# A minibinder for an SGNH hydrolase-type esterase

The target was an SGNH hydrolase-type esterase domain-containing protein from Chlamydomonadales.

Target sequence: MHILAFGDSLTEGYYNHGTQFHPYAIKLQQLLLQNGYSVKLEQRGESGELVTRSMVNRLPALLRESEARGVKYGWVIILGGINDLGWHKEPAEVWAGLRQMYEAVGRHGAQALALTCMETAYQLGDEKRVELNNLIRTAPAEFPHVKLLDLEKALPFPRDKSDPAAVAEWDDGLHLSPAGYDHMGALIYGALSAHLGPEARG

Starting binder: DDFDDFLELLFEEFDEAIESGDKEKFEEALKAVNEMAEALNRSSSSDGKDLARRLEKIADEYRIMFLMEFGFI

A model of the two together, with the target as the first chain:
């Protein structure tokens, strides 16, 4: 089975001012292999990308290219929207782009794991992030092939700094450290493995 | 090397601009990274072009963080 990890800098694993990368796909792949799954995981994060501008075109193009190579993804993990909110896009516009991406995954014949946007150290956009995440949370009801990981709740920003291990999971207030990306990979493994059937096992 | 020294100085400037909300300092750091990316893009080597693209992505991430913190460019 082929799995596509699709998104922006948080999928690419951007840290240390963008000079280093530690994608969540590393830990996710480790856990899949350790638990007897026979999967090929491809990471396609692009730092700086917006759902509304780039992702809505890049995802369908990747799916068409994979079909031309005889590769069919069983699952596509989708994380996007925080960059759009940083550029002051409205949640409804971002949601419209995400819906197009879920539809493209469905046309490919794959399942989607939709992730909500995490909190950040920065306060601007909090209200819009909550609104967008509420829309993302409705995706499984609208799209039978979409499942949810509520990442905002599962990997909260450590505002009170009382847990040093949690604080160490963030790099610059927007991006995670390698430890944070590994934690994200483990959360995605937990959510994804609940839906994997016998065909994913070796 | 000289490029690593440039990056260290650049990151310090970006971090200070975000910490202080200094739009002028932030714009100066953006100008510096854009000029370096343009110079690298004129390179005949694929390494130079790859490095330019990485610099542009770094600048974009810093721009997003500045906007999220202060709500303006």
């Amino acid at each position: 089975m082929h799995i596509l990890a699709f998104g922006d800098s948080l999928t690419e694993g951007y840290y240390n001012h963008g000079t280093q990368f530690h994608p969540y796909a590393i830990k996710l792949q480790q856990l899949l292999l350790q638990n007897g799954y026979s999967v090929k995981l491809e990471q396609r994060g692009e730092s700086g990308e917006l759902v509304t501008r780039s992702m809505v075109n890049r995802l369908p193009a990747l799916l068409r290219e994979s079909e031309a190579r005889g590769v069919k993804y069983g699952w596509v993990i989708i994380l996007g929207g925080i960059n759009d909110l940083g550029w002051h896009k409205e949640p409804a516009e971002v949601w419209a782009g995400l819906r197009q991406m879920y539809e493209a995954v469905g046309r490919h014949g794959a399942q989607a794991l939709a992730l909500t946007c995490m909190e950040t150290a920065y306060q601007l956009g909090d209200e819009k992030r909550v609104e967008l995440n509420n829309l993302i949370r409705t995706a499984p009801a609208e799209f039978p092939h979409v499942k949810l990981l509520d990442l905002e709740k599962a990997l909260p920003f450590p505002r009170d700094k009382s847990d040093p291990a949690a604080v160490a999971e963030w790099d610059d207030g927007l991006h995670l450290s390698p430890a944070g990306y590994d934690h994200m990979g483990a959360l995605i493994y937990g959510a994804l493995s609940a839906h994997l059937g016998p065909e994913a096992r070796g | 090397d000289d490029f690593d020294d440039f990056l260290e100085l650049l990151f310090e400037e970006f971090d200070e601009a975000i910490e202080s909300g200094d739009k002028e300092k932030f714009e100066e750091a953006l100008k510096a990274v854009n000029e370096m990316a343009e110079a690298l893009n004129r390179s005949s080597s694929s390494d130079g072009k790859d490095l330019a693209r990485r610099l542009e992505k770094i600048a974009d991430e810093y721009r997003i963080m500045f906007l999220m913190e202060f709500g303006f460019i």

All structures and binding outcomes here were predicted by computation, not measured.

## Helices 1 and 2

By the predictions, Phe11→Tyr in binder helix 1 appeared to compromise binding severely. Phe11 had rested against target His17 and Thr19, whereas the variant could not be placed reliably on the target. Tyrosine adds only a hydroxyl, which may have been hard to accommodate there. The starting design remained the baseline.

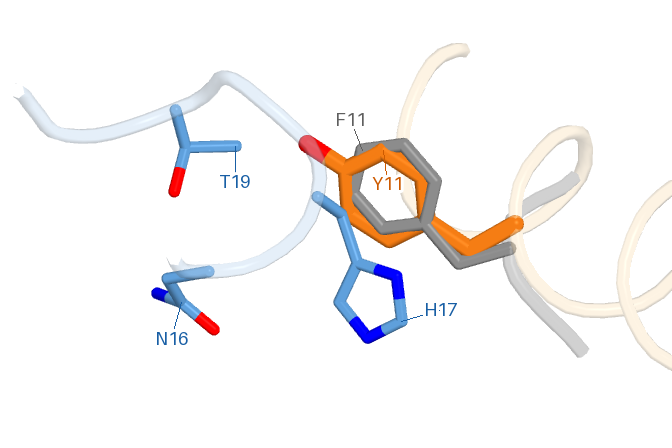
Phe11→Tyr, with the old side chain in gray, the new one in orange, and target Asn16, His17 and Thr19 in blue. Dashes in these pictures mark polar contacts in a single prediction; the discussion ignores those that don't recur across predictions.

Asn34→Asp in binder helix 2 was expected to raise affinity for the target. The substitution exchanged a neutral amide for a negative charge, but neither side chain made a lasting contact with the target, so the contacts did not explain the gain. Asp34 was carried into the new baseline.

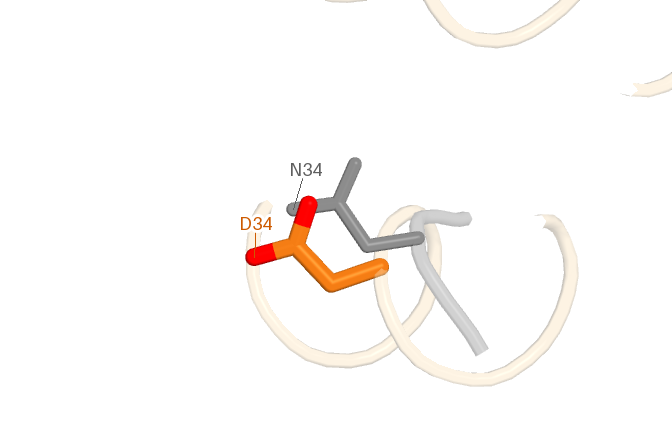
Asn34→Asp, with no target residue near enough to be drawn.

## The far end of helix 3 and the target's His17 loop

Next, Phe14→Tyr in helix 1 was examined with Met68→Phe and Glu69→Ala in helix 3. Predicted binding was diminished, and the baseline stood. Binder Tyr14 reached target His17, and Ala69 still touched target Tyr122. Phe68 added contacts with target Leu85 and Leu174 but lacked the backbone hydrogen bond that Met68 had made to target Leu124. Elsewhere, binder Lys57 gained a salt bridge to target Glu12, and binder Ile58 left target Gly18. This design alone could not apportion the blame.

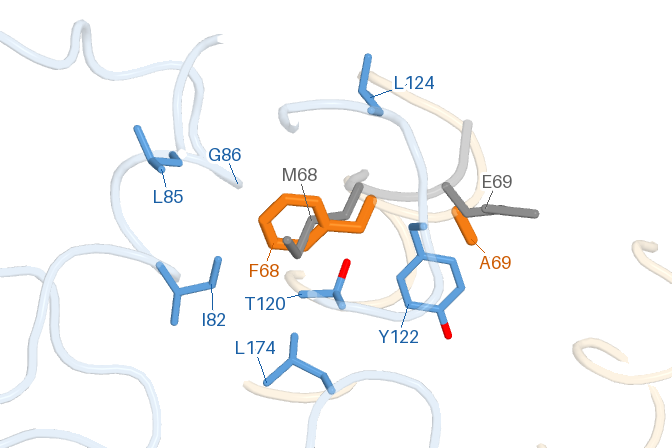
Met68→Phe and Glu69→Ala near target Ile82, Leu85, Tyr122, Leu124 and Leu174.

Phe11→Tyr, now alongside Asp34, likely made a poorer binder than the baseline and was dropped. The tyrosine kept its contact with target His17 but lost target Thr19, while binder Ile64 parted from target Trp87. A new contact between binder Lys57 and target Ser47 apparently did not compensate.

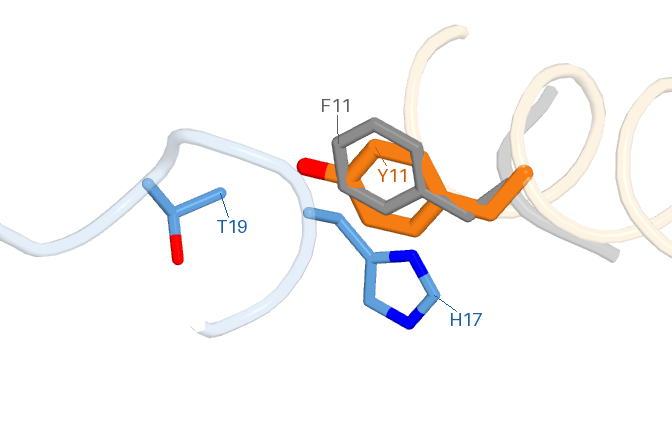
Phe11→Tyr beside target His17 and Thr19.

The variant with only Met68→Phe, modelled in complex with the target, was seemingly a weaker binder and was set aside. The ring retained methionine's contacts with target Ile82, Gly86 and Tyr122 and added Leu85, yet the backbone hydrogen bond to target Leu124 was again missing. In this setting, a rigid ring may have fitted only by shifting a backbone that flexible methionine had left in place.

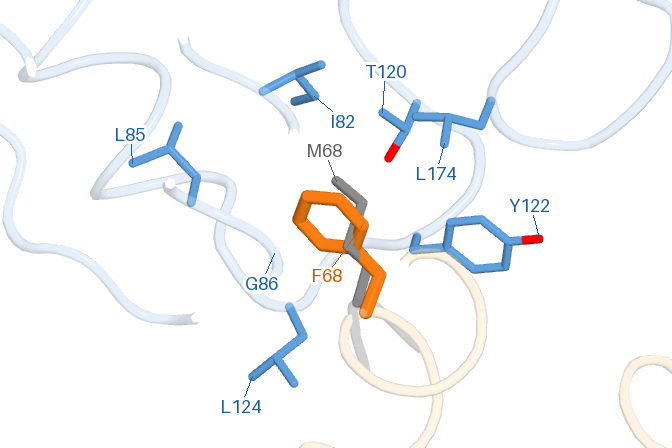
Met68→Phe among target Ile82, Leu85, Gly86, Tyr122 and Leu124.

For predicted binding, the helix 3 combination of Ser46→Pro, Ile58→Met and Met68→Phe was harmful, and none was kept. Position 46 had no stable target contact before or after, and position 58 moved from target Gly18 to His17. Phe68 once more gained target Leu85 while losing the bond to target Leu124. Since that substitution had already fared poorly alone, the effects of the other two remained unclear.

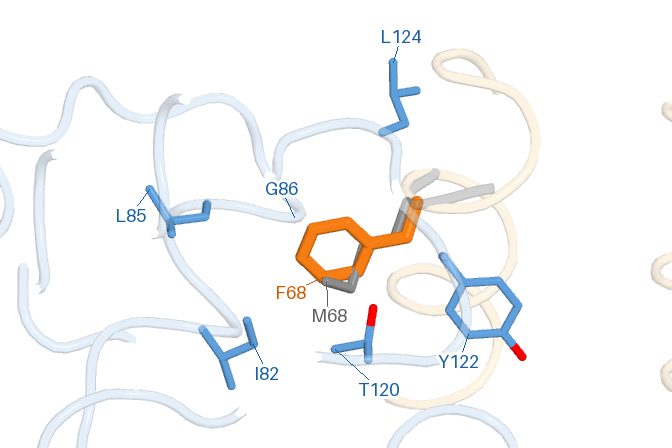
Met68→Phe with target Ile82, Leu85, Gly86, Thr120, Tyr122 and Leu124.

## Along the face of helix 3

In the calculations, Arg54→Gln in helix 3 appeared to be neutral. Arginine had only grazed target Thr19, and glutamine brushed target Gly18 and Thr19 just as lightly. A positive charge therefore seemed unnecessary at this edge of the interface. The baseline kept Arg54.

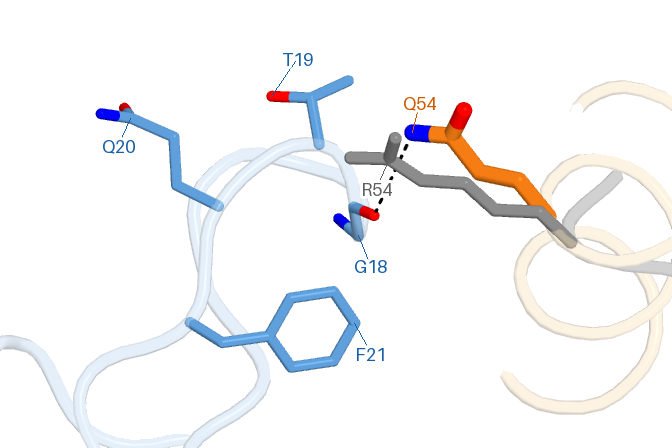
Arg54→Gln near target Gly18, Thr19, Gln20 and Phe21.

Ile18→Leu in helix 1, together with Glu61→Gln and Leu67→Tyr in helix 3, was expected to raise affinity, and all three entered the baseline. Leu18 settled against target Tyr122, which isoleucine had scarcely reached. Gln61 preserved glutamate's hydrogen bonds to target Ser9 and His175, gave up one to the backbone of target Gly48, and added one to target Asn83. An amide can donate as well as accept hydrogen bonds and costs less to bury than a carboxylate, which may have suited this polar site.

Position 67 exchanged target Trp87 for Gly86 and His88, with tyrosine hydrogen bonding to the histidine. Binder Asp60 also came against target Trp87, and binder Ile64 against target Gly86. No single substitution could be credited from this design.

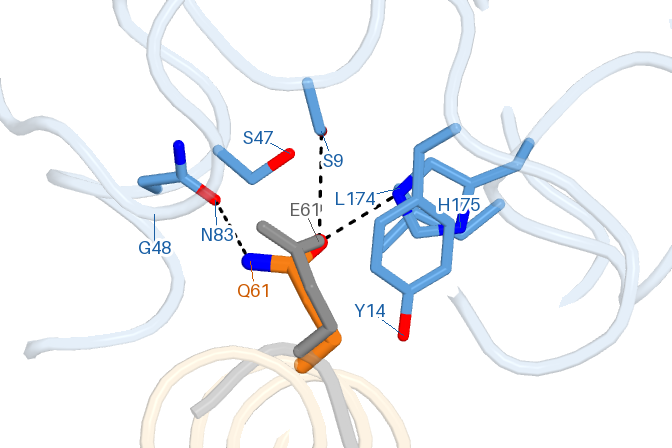
Glu61→Gln among target Ser9, Tyr14, Gly48, Asn83 and His175.

Asp15→Leu in helix 1 was then examined with Tyr67→His and Met68→Val in helix 3. Predicted binding was greatly diminished, and the design was discarded. Asp15 had only skimmed target His17, but Tyr67 had engaged target Gly86 and His88, and Met68 target Ile82, Tyr122 and Leu124. Shorter side chains might have left that surface uncovered, although without a trustworthy model of the complex the cause stayed uncertain.

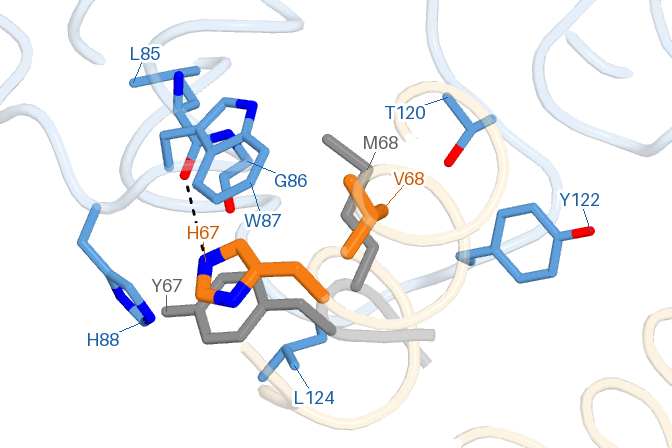
Tyr67→His and Met68→Val near target Gly86, Trp87, His88, Tyr122 and Leu124.

## Helix 1 beside target His17

Phe14→Tyr on its own likely made a far poorer binder than the baseline and was rejected. Phenylalanine had made no persistent target contact. Tyrosine touched target His17, as binder Ile58 now did, but binder Asp60 left target Trp87 and binder Gln61 lost its hydrogen bond to target Asn83. The new contact may have come at the price of a less favorable seating of the binder.

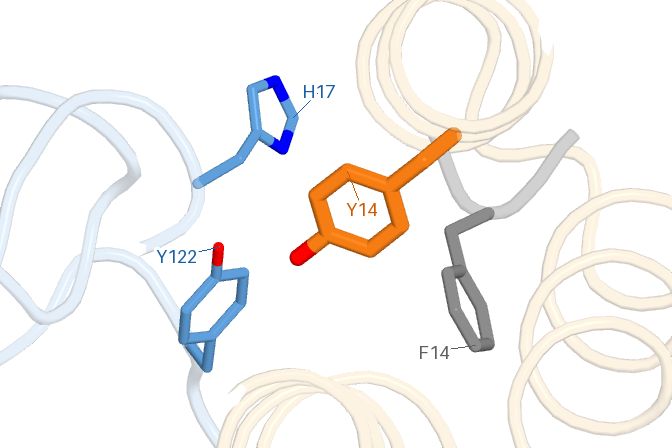
Phe14→Tyr with target His17 and Tyr122.

The Phe11→Tyr variant of this baseline, modelled with the target, was seemingly a much weaker binder and was not retained. The ring still met target His17 and Thr19, and only the bond from binder Gln61 to target Asn83 disappeared, which hardly explained so large a drop. Tyrosine had nonetheless fared worse in three backgrounds, suggesting that the position favored a nonpolar ring.

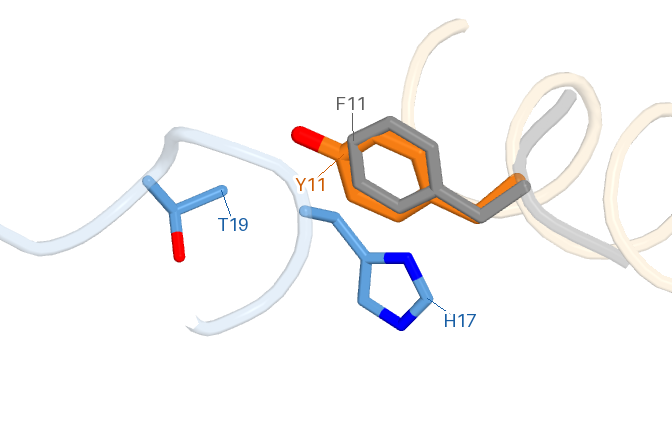
Phe11→Tyr next to target His17 and Thr19.

For computed binding, Asp15→Phe was harmful, so Asp15 stayed. Where aspartate had lightly touched target His17, the ring lay against target Asp172. Binder Glu8 also gained a hydrogen bond to target Asn16. However, binder Phe11 lost target Thr19, Gln61 its bond to target Asn83, and Ile64 its contact with target Gly86, which binder Met68 picked up. The added bulk seemed to rearrange the interface more than extend it.

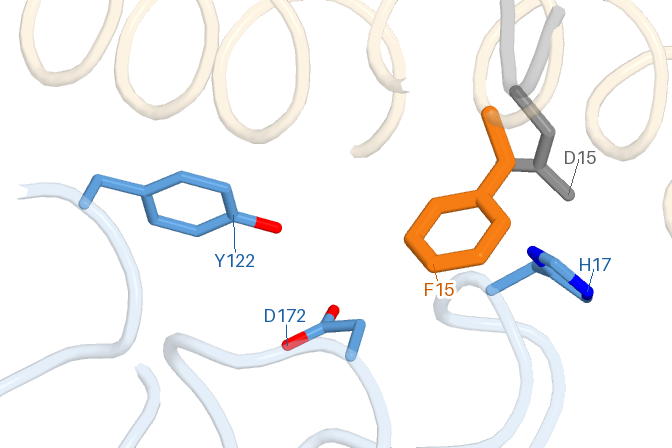
Asp15→Phe near target His17, Tyr122 and Asp172.

## Helix 3 from position 54 to position 68

By the predictions, the reversion Tyr67→Leu appeared to be neutral, and the baseline kept tyrosine. Leucine returned to target Trp87, giving up Gly86 and His88. The links from binder Asp60, Gln61 and Ile64 to target Trp87, Asn83 and Gly86, respectively, also vanished. This suggested that the earlier gain owed more to Leu18, Gln61 or both than to Tyr67. It also cautioned against blaming other losses on the Asn83 bond alone.

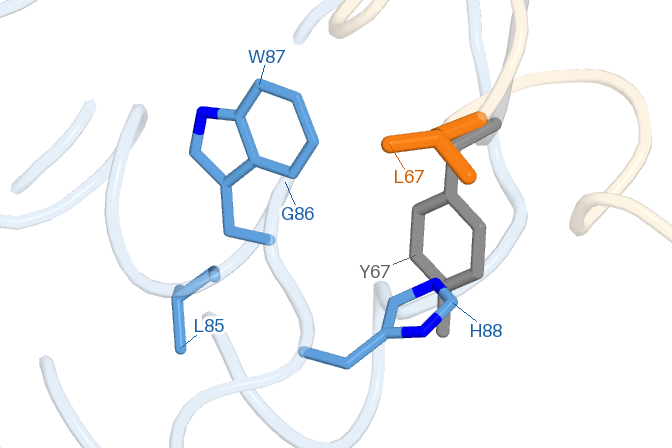
Tyr67→Leu beside target Leu85, Gly86, Trp87 and His88.

Arg54→Leu in the binder was expected to lower affinity and was left out. A faint contact with target Thr19 became a faint one with Gly18. Meanwhile, binder Ile58 lost target Gly18, Asp60 lost target Trp87, and Gln61 lost its bond to target Asn83. Because glutamine had been tolerated, this peripheral position probably preferred a polar side chain, charged or not.

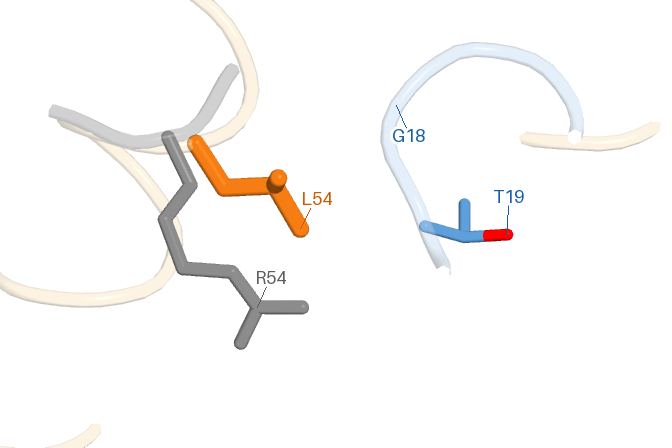
Arg54→Leu near target Gly18 and Thr19.

Met68→Phe was examined again, now in the presence of Leu18, Gln61 and Tyr67. Predicted binding was enhanced, and Phe68 joined the baseline. The ring kept methionine's contacts with target Ile82 and Tyr122 and added Leu85, Gly86, Gly125 and Leu174. This time the backbone hydrogen bond to target Leu124 survived.

Every earlier Phe68 design had lacked that bond. The intervening substitutions may have let the ring fill this largely hydrophobic pocket without pulling the backbones apart, although which of them mattered was not isolated.

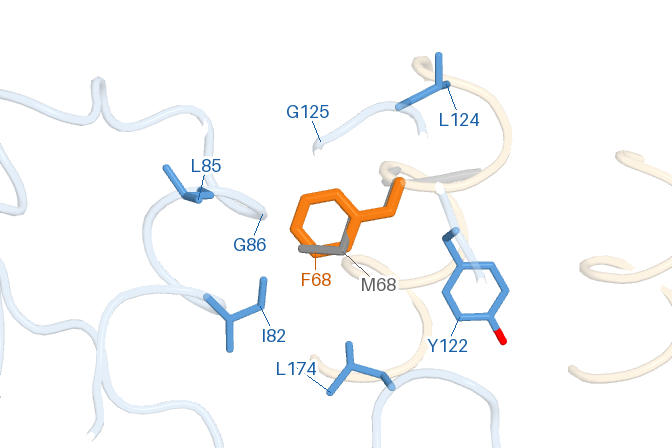
Met68→Phe among target Ile82, Leu85, Gly86, Tyr122, Leu124, Gly125 and Leu174.

## Packing around target Gly18

Ile58→Met in helix 3 likely made a poorer binder than the baseline and was not adopted. Isoleucine had sat against target Gly18, whereas methionine only brushed target Tyr14 and His17, and binder Gln61 lost its bond to target Asn83. Glycine leaves the backbone exposed, and a compact, branched side chain may have covered it better than a long, flexible one.

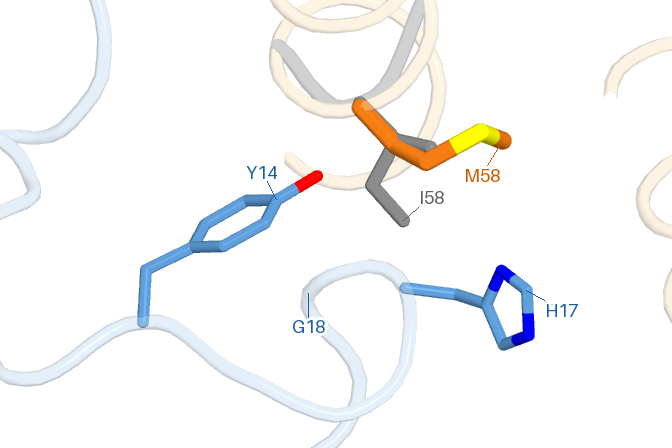
Ile58→Met beside target Tyr14, His17 and Gly18.

The variant combining Asp4→Gln and Phe11→Ile in helix 1 with Ile58→Met was, as modelled, seemingly a weaker binder, leaving the baseline unchanged. Position 4 had no consistent target contact in either form. Ile11 held target His17 but not Thr19, Met58 shifted from target Gly18 to His17, and binder Gln61 again lost its bond to target Asn83. Met58 had been unfavorable alone, so any cost of removing the ring at position 11 could not be separated out.

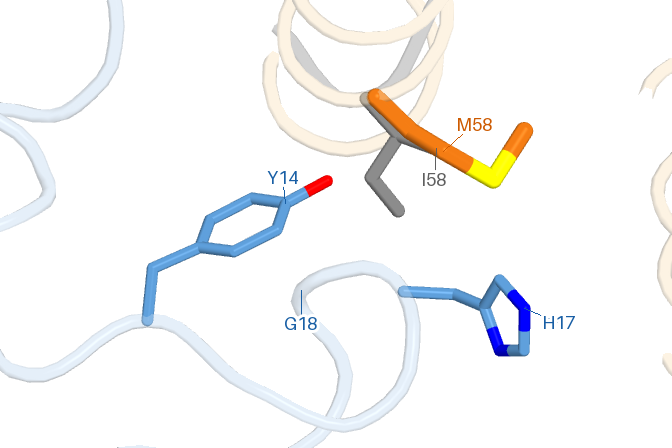
Ile58→Met with target Tyr14, His17 and Gly18.

## The whole interface

The best design overall carried Ile18→Leu, Asn34→Asp, Glu61→Gln, Leu67→Tyr and Met68→Phe. It was predicted to bind far better than the starting design, and its interface was modelled with confidence.

Final binder: DDFDDFLELLFEEFDEALESGDKEKFEEALKAVDEMAEALNRSSSSDGKDLARRLEKIADQYRIMFYFEFGFI

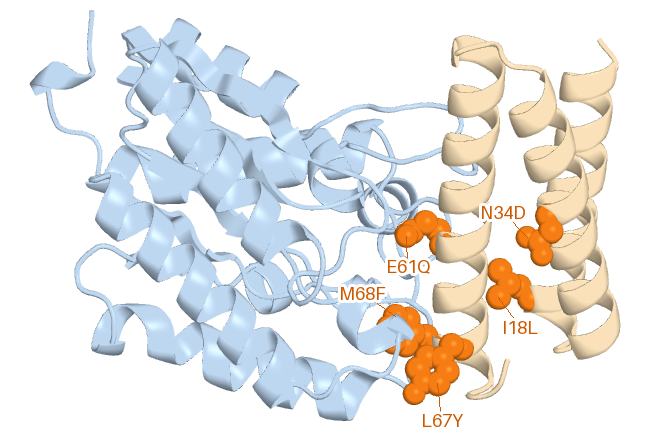
The final complex, with the target in pale blue, the binder in pale orange, and side chains that differ from the start as orange spheres.

The predictions favored an interface carried mainly by binder helix 3. At its polar center, Gln61 hydrogen bonded to target Asn83 and His175. Nearby, binder Lys57 formed a salt bridge with target Glu46, and binder Tyr62 a hydrogen bond with target His17. Binder Asp60, Arg63 and Ile64 gathered around target Trp87, while binder Met65 lay against target Tyr122, Asp172 and Leu174. Position 68 favored a large hydrophobic side chain, with phenylalanine surpassing methionine only when the backbone bond to target Leu124 was preserved.

Elsewhere on the binder, the predictions favored phenylalanine at 11, isoleucine at 58, a polar residue at 54 and aspartate at 34, and they accepted either tyrosine or leucine at 67. They disfavored tyrosine at 11 or 14, phenylalanine at 15, leucine at 54 and methionine at 58. Extra packing was not enough to improve predicted binding, and it had to be weighed against the contacts it displaced.